Designing a minibinder against a phage tail protein

The binder covers a patch of a phage tail protein made of several strands and the loops beside them, where a tryptophan and aliphatic side chains lie among polar groups. It is a helical minibinder of 92 residues and meets this surface mainly with helices 1 and 3.

Target sequence: MNKLPLINGQQHSWSSIEVSIAGNIVTGITAVNYSDSVSKENHYGAGDMPVHRGRGKYEAKASITLYNYEVEAILAALPKGQRLQDINPFSIIVSYLDDSNEVITHTVRNCEFNSNSRGISQGDTKIAVSFDLICSHVEWN

Starting binder sequence: SPEEAEAAWQEYKAIMKNLQANMLDQGRNFLRKEFGDVSEEDEELIEEELEELRKLFEEFMEEKKEKGELPTSKELFKVFANFMKKVMKKNQ

Structure prediction before any mutation:
């Protein structure tokens, strides 16, 4: 006999995000986005069909969203005079279940902050700040 | 050095403990979502299930320590995912 009521078959979105920034374990992270790309373009001669295809540079992008208290904790841990942008590179490790319920893990490598900003509205109890990160690459497997 | 190895273990243990807490919260929220109007008895049942998950996490951490291996977030998440799959099968 089941100890708990039946589960209604809703889609599952369980995940794990591991990140430490400036020696601080980050707990107040609400979002992570990451992607990579390589631009490609056809090159033509005199005919209608391309003669080869050019390949541009690899580029990876990442962003995180942190509660403001996490950002302030990170800043408080920095040596006097250091900014978020001075923090040594860090990695973000993301795990989740794919459509076949297999665990998938991705790692975003060599992330750094390249900006710091705040937007504060009077009356907000939880302020979240989004950061675009520079990163070197995404390890998809 | 033994001191450096112990410090590394304690750092990873702290990381894993934070991830465990987050996963327990995810599990709790999933189970609560199915009730809509959670009674005190329902809360007790949910916490009983989560206590089994806590034991699995403890076993995982002890096994890694006995093997002299550092735990990873991927491995810990697999423990969580396998547990939740079993919970879902029991309730089908």
């Amino acid at each position: 006999m089941n100890k708990l009521p039946l589960i209604n078959g809703q889609q599952h979105s369980w995940s794990s995000i591991e990140v430490s920034i400036a020696g601080n374990i980050v707990t107040g992270i609400t979002a992570v986005n990451y992607s990579d790309s390589v631009s490609k373009e056809n090159h033509y001669g005199a005919g209608d069909m391309p003669v080869h295809r050019g390949r541009g540079k690899y580029e990876a992008k990442a962003s995180i969203t942190l509660y403001n208290y996490e950002v302030e904790a990170i800043l408080a841990a920095l040596p006097k005079g250091q900014r978020l942008q001075d923090i040594n590179p860090f990695s973000i490790i993301v795990s989740y279940l794919d459509d076949s319920n297999e665990v998938i893990t991705h790692t975003v490598r060599n992330c750094e902050f390249n900006s710091n900003s705040r937007g504060i509205s009077q009356g907000d109890t939880k302020i979240a700040v989004s950061f675009d990160l520079i990163c070197s690459h995404v390890e998809w497997n | 050095s033994p001191e450096e190895a112990e410090a590394a273990w304690q750092e990873y243990k702290a990381i894993m403990k934070n991830l465990q807490a987050n996963m327990l919260d995810q599990g709790r929220n999933f189970l609560r979502k199915e009730f809509g109007d959670v009674s005190e008895e329902d809360e007790e049942l949910i916490e009983e299930e989560l206590e089994e998950l806590r034991k699995l996490f403890e076993e995982f951490m002890e096994e890694k320590k006995e093997k002299g291996e550092l735990p990873t977030s991927k491995e810990l998440f697999k423990v969580f995912a396998n547990f939740m799959k079993k919970v879902m099968k029991k309730n089908q």

All structures and binding outcomes here come from computation, and none from measurement. Each step makes one or two mutations in the running best, which at first is the starting binder. Mutated residues are always the binder's.

1. What happens when I15->Y and F30->Y put two tyrosines on helix 1? I15 rests against the target's E18 and I25, and F30 against its I7, H12 and W14. The result is a large predicted loss, and the variant cannot be placed reliably on the target. Extra bulk or a poorly accommodated hydroxyl may be responsible, but neither mutation can be singled out.

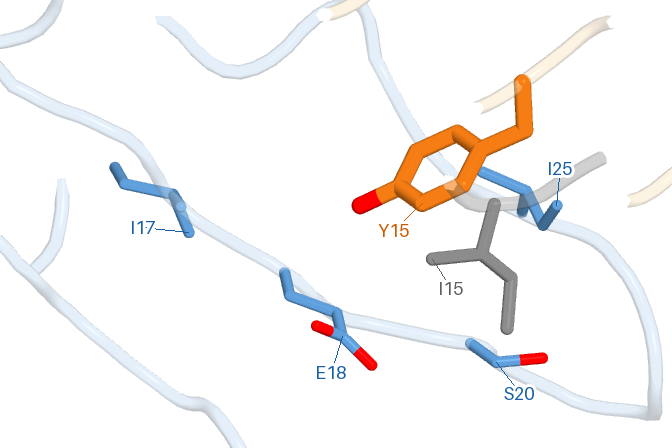
I15->Y near target I17, E18, S20 and I25, with the old side chain in gray, the new one in orange and target residues in blue. Here and below, any dashes link polar atoms that lie close in one sampled model; the text goes by what most predictions agree on, which may be fewer bonds.

2. How does the binder fare with L45->I and F77->W? L45, on helix 2, only grazes target L4, while F77, on helix 3, sits among the target's W14, S15, S16, S95, Y96, L97 and V103. A large predicted loss follows, with no dependable model of the complex. Tryptophan may be too big for the phenylalanine's space, although L45->I could contribute.

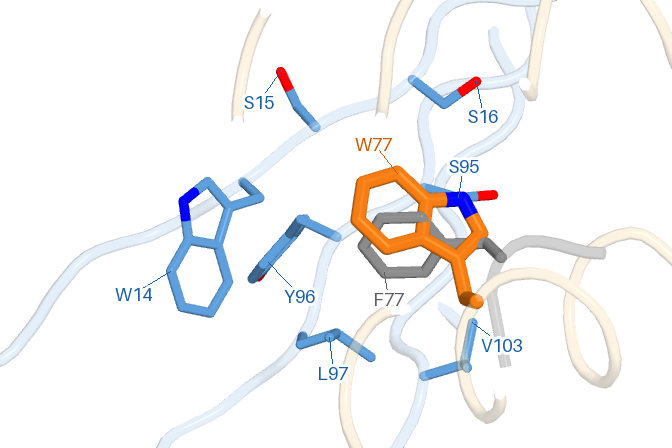
F77->W among target W14, S15, S16, S95, Y96, L97 and V103.

3. What does N22->Y do alone, at a helix 1 position that just brushes target S15? It brings a large predicted loss and leaves the binder's placement uncertain. There are no reliable new contacts to explain this, but a position with little contact may still lack room for an aromatic ring.

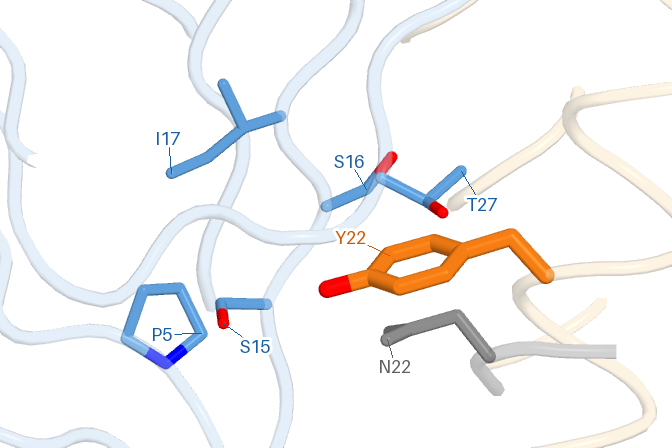
N22->Y near target P5, S15, S16, I17 and T27.

4. L19, on helix 1, lies against target E18, so what comes of L19->R? The predicted loss is large, and no convincing bound arrangement emerges. Arginine can pair with glutamate, but only if the geometry permits, and this spot probably suits a compact nonpolar side chain better than a long charged one.

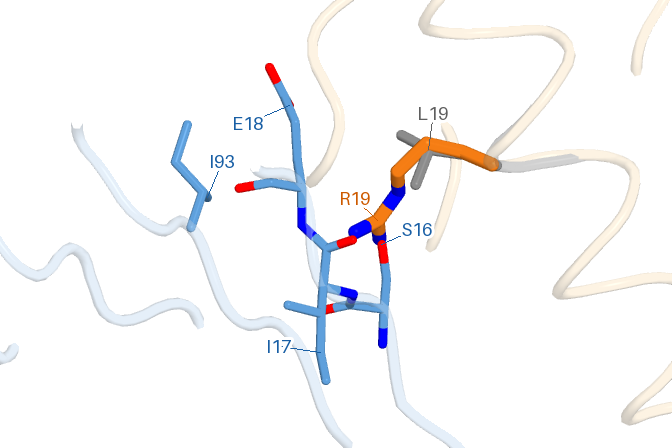
L19->R, overlaid on the earlier design's pose, with target S16, I17, E18 and I93.

5. What is the effect of L19->F with V87->I? L19 contacts target E18, and V87, on helix 3, lightly touches target I7. The pair gives a predicted loss. F19 lies against the target's I25 and T27 instead of E18, and I87 grazes its L4. Contacts also disappear between binder I15 and target E18, binder N18 and target I25, and binder K78 and target V103. The larger side chains may be disturbing the fit around them.

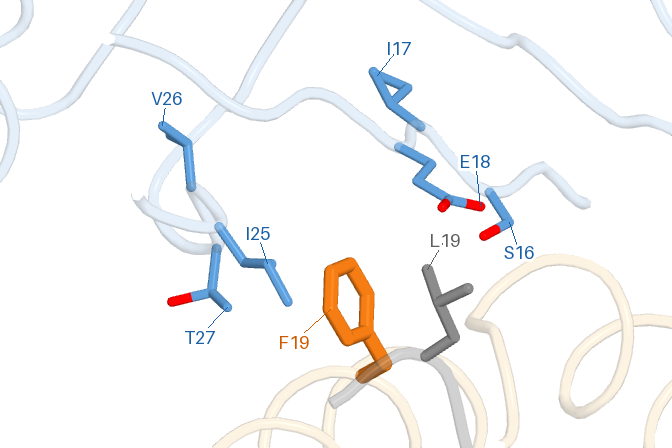
L19->F with target S16, I17, E18, I25, V26 and T27.

6. Where does N18->A lead, given that this helix 1 asparagine presses against the target's I25 and T27? It leads to a large predicted gain, and the variant becomes the running best. A18 hardly reaches either residue. A plausible reason is that the polar amide sits awkwardly against the nonpolar isoleucine, and alanine also favors a helix more than asparagine does.

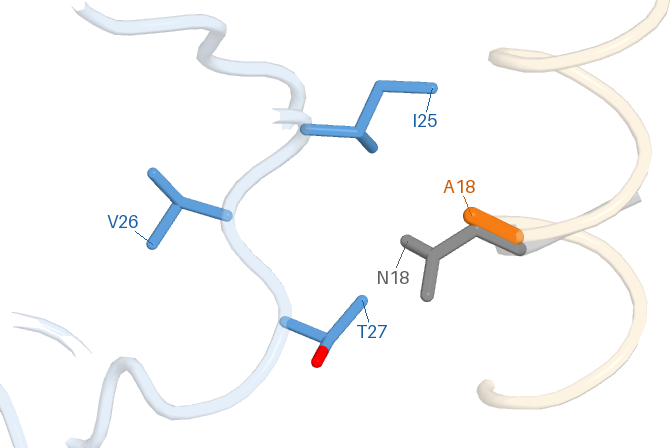
N18->A beside target I25, V26 and T27.

7. With A18 in place, what do F30->S and N91->Y do? F30 lies against the target's I7, H12 and W14, while N91, at the end of helix 3, touches target I7 and shares a backbone hydrogen bond with it. Together they give a predicted gain, and both join the running best. S30 forms a hydrogen bond to target W14, and Y91 has no lasting target contact. The binder shifts, and its Q26 now reaches target L4. The new bond or the new seating may explain the gain, but the two mutations' shares cannot be separated.

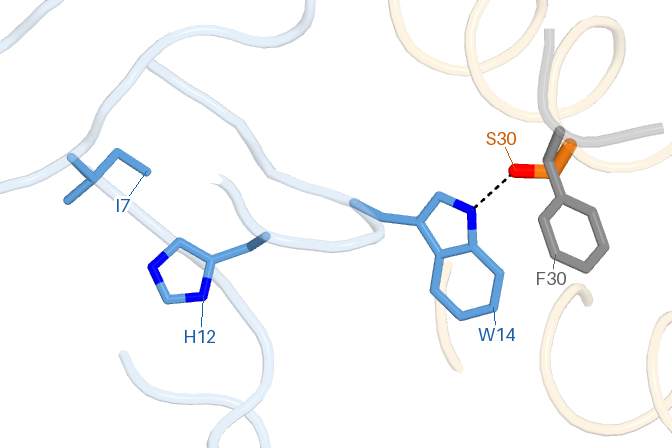
F30->S beside target I7, H12 and W14.

8. What follows from F77->R, at the helix 3 position surrounded by the target's W14, S15, S16, S95, Y96, L97 and V103? A large predicted loss follows, and the binder has no well-defined position on the target. Arginine probably cannot reproduce the ring's packing, and it would bring a charge among nonpolar side chains.

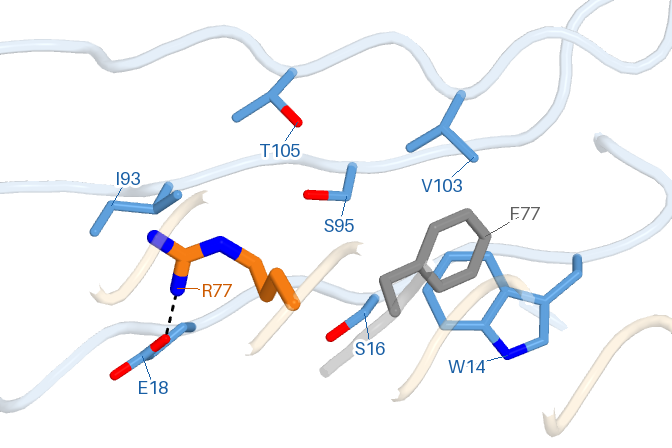
F77->R with target W14, S16, E18, I93, S95, V103 and T105.

9. How about F77->Y, which adds a hydroxyl to the ring lying among target W14, L97, V103 and their neighbors? This too is a large predicted loss, without a trustworthy bound structure. The site seems to offer the hydroxyl either too little room or no suitable hydrogen bond partner.

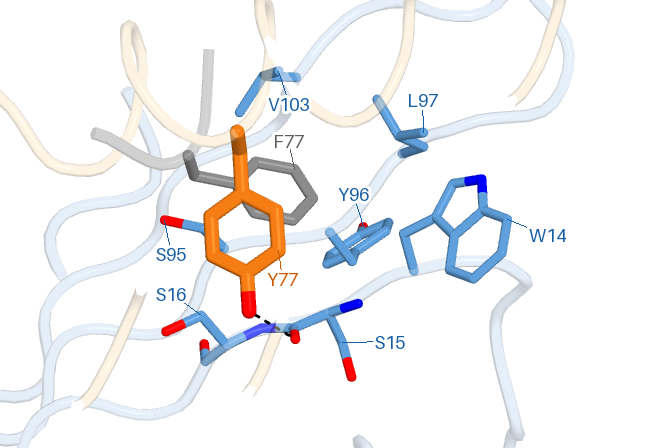
F77->Y among target W14, S15, S16, S95, Y96, L97 and V103.

10. What do L19->I and K74->Y bring, where L19 meets target E18 and K74, on helix 3, meets target T105? They bring a predicted loss. Both new residues keep those partners, and binder A18 now settles against target I25, so the contacts do not explain the result. Isoleucine's branch close to the backbone may fit less well, or the tyrosine may be too bulky.

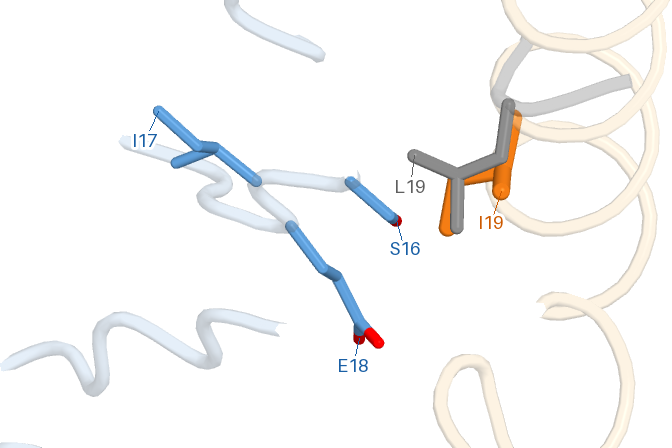
L19->I beside target S16, I17 and E18.

11. How does the design respond to F80->M and A81->M, neighbors on helix 3? F80 leans on target W14 and A81 on target L97. The predicted loss is large, and the complex cannot be modelled with confidence. Losing a ring beside the tryptophan could be costly, as could forcing a long side chain into an alanine's space.

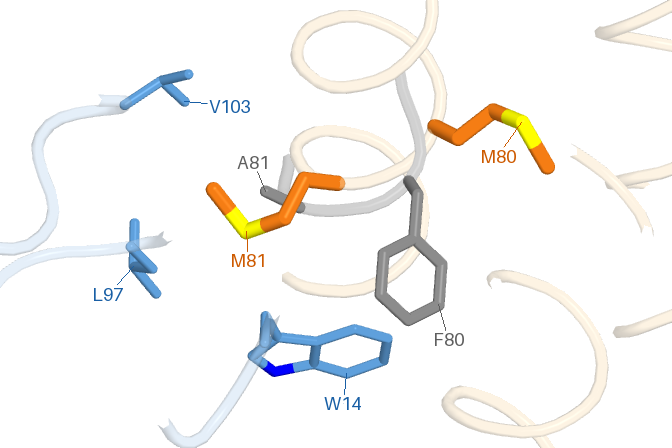
F80->M and A81->M near target W14, L97 and V103.

12. What happens when F77->A leaves a methyl group where the ring meets target W14, S95, L97, V103 and the residues around them? The step ends in a large predicted loss, with no reliable placement. Alanine likely leaves the site unfilled. Taken with the other substitutions here, this suggests that both the size and the nonpolar character of phenylalanine matter.

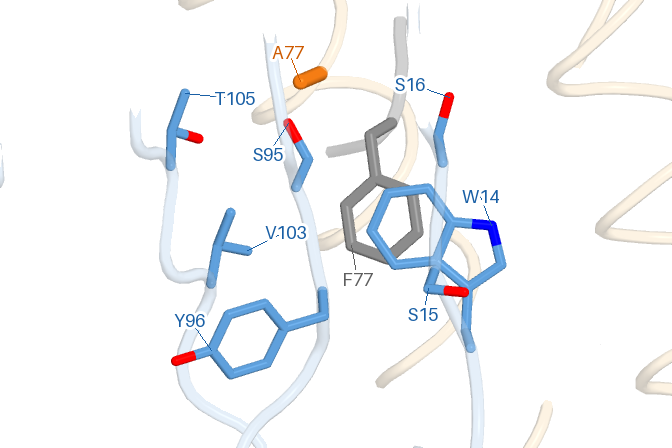
F77->A with target W14, S15, S16, S95, Y96, V103 and T105.

13. What comes of I15->M with N29->D, both on helix 1? In the running best, I15 contacts the target's E18 and I25, and N29 its M1. Predicted binding is about the same, and neither mutation is kept. M15 retains the isoleucine's partners and adds target V19 and S20, while D29 stays against target M1. The cost of ordering a flexible methionine may offset its longer reach.

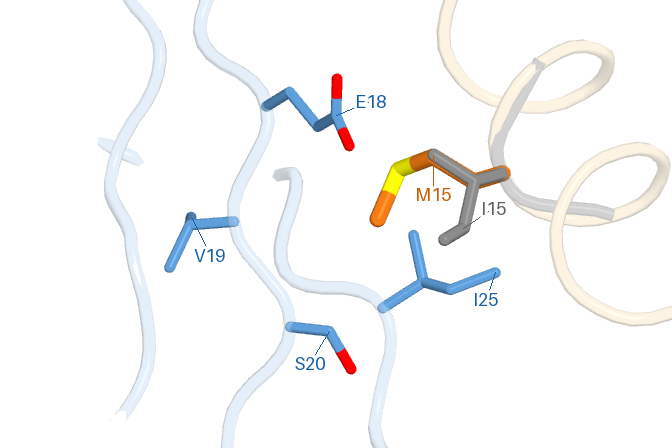
I15->M beside target E18, V19, S20 and I25.

14. What if K74->E and K78->L replace the helix 3 lysines that rest on target T105 and V103, respectively? The prediction hardly moves, so the running best stands. E74 keeps the contact with target T105 and adds a hydrogen bond to it, while L78 only skims target V103. The effects may cancel, or both may be small, since water competes for exposed hydrogen bonds.

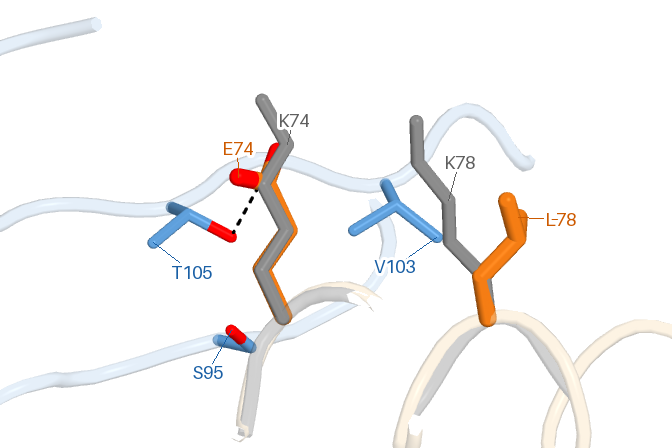
K74->E and K78->L with target S95, V103 and T105.

15. How does K78->I fare alone, in place of the lysine lying against target V103? It comes out about level in predicted binding and is not carried forward. I78 keeps that contact, while binder N29 loses touch with target M1. The lysine's carbon chain may already supply what this valine needs, with its charge mattering little.

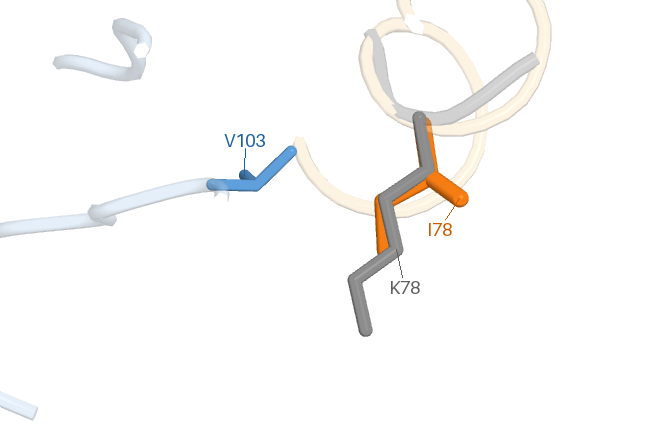
K78->I beside target V103.

16. What results from A14->K and I15->L on helix 1? A14 grazes target I25, and I15 sits against the target's E18 and I25. A predicted loss results. K14 and L15 have the same partners as before, so the contacts offer no explanation. Leucine's different branching might fit less snugly, though the added lysine could also matter.

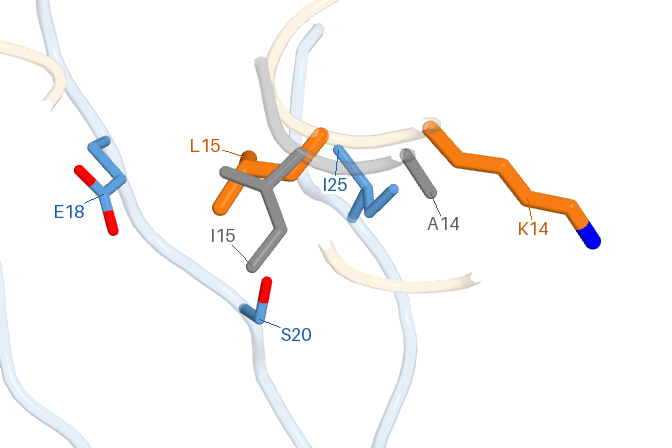
A14->K and I15->L near target E18, S20 and I25.

17. And what of I15->L paired with K74->P, where I15 meets target E18 and I25 and K74 meets target T105? This pairing is also a predicted loss. L15 keeps its partners and P74 touches the target's I93 and T105, but binder Q26 and N29 part from target L4 and M1, respectively. Leucine's presence in both losses casts suspicion on it without isolating it, and proline may alter the backbone near the start of helix 3.

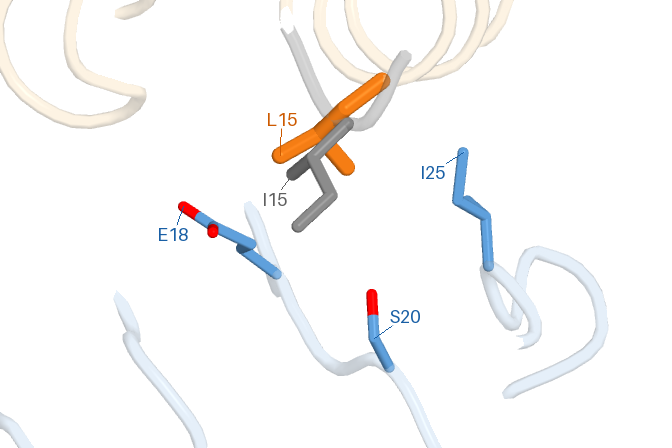
I15->L beside target E18, S20 and I25.

18. What does A18->T do, where the alanine only just reaches the target's I25 and T27? It makes no clear predicted difference, and alanine stays. T18 rests against target I25, perhaps through its methyl group. Since a hydroxyl is tolerated, asparagine's drawback here is probably its particular shape and amide group more than polarity in general.

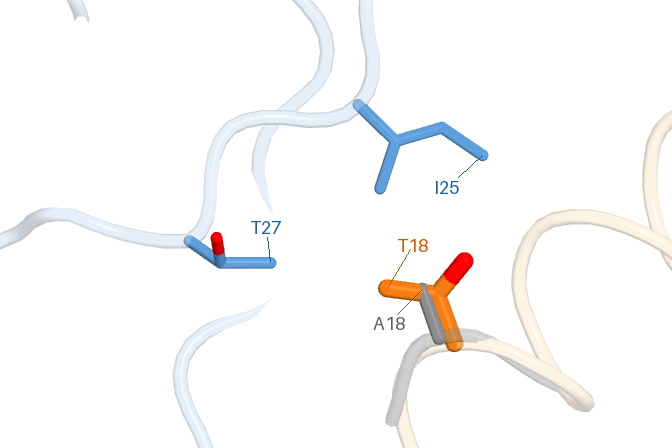
A18->T beside target I25 and T27.

19. How do Q26->W and F80->V turn out? Q26, on helix 1, contacts the target's L4 and W14 and forms a hydrogen bond to the backbone of its S15, while F80 meets target W14 from helix 3. They produce a large predicted loss, with no credible bound arrangement. Tryptophan may crowd the site and forfeit the hydrogen bond, and valine may be too short to replace the ring. Either or both could be responsible.

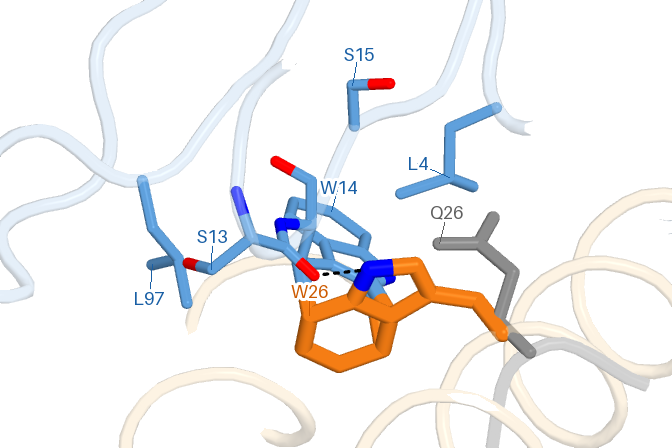
Q26->W with target L4, S13, W14, S15 and L97.

The best design overall is the one from step 7, which carries N18->A, F30->S and N91->Y. It shows a large predicted gain over the start, and its interface is modelled with confidence.

Final binder sequence: SPEEAEAAWQEYKAIMKALQANMLDQGRNSLRKEFGDVSEEDEELIEEELEELRKLFEEFMEEKKEKGELPTSKELFKVFANFMKKVMKKYQ

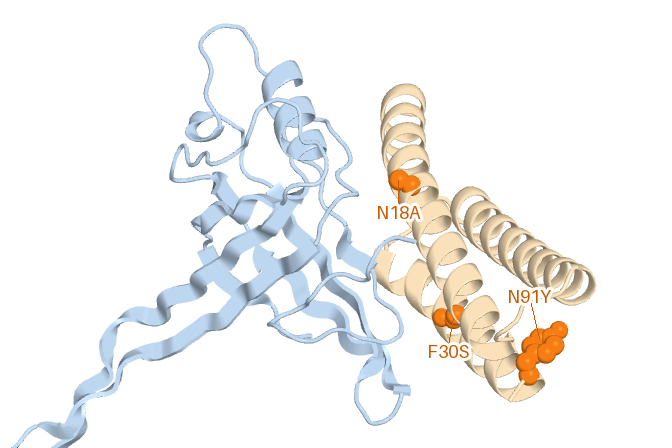
The whole final complex, with the target in pale blue, the binder in pale orange and the side chains that differ from the start as orange spheres.

The predictions favor a binder built around the target's W14 and the neighboring strand surface at S95, Y96, L97 and V103. The clearest preference is for phenylalanine at binder position 77, where alanine, arginine and tyrosine each cause a large predicted loss, as does a pair containing tryptophan. Binder F80, M84 and M88 give target W14 nonpolar company, Q26 and S30 form hydrogen bonds to the target's S15 backbone and W14, and the small A81 fits against its L97. Evidence for the preferences at positions 26, 30, 80 and 81 comes only from paired mutations. Binder S73 and K85 add modelled hydrogen bonds to target E18 and the backbone of target N101, though neither is varied.

Along the target's E18, I25 and T27, the predictions favor leucine at binder position 19, isoleucine or methionine at 15, and alanine or threonine at 18. There is more freedom at binder position 78, and apparently at 29 and, for glutamate, at 74. The predictions argue against asparagine at 18, arginine at 19, tyrosine at 22 and any of the tested replacements for F77. On this surface, they appear to reward side chains of the right size and shape more than added contacts.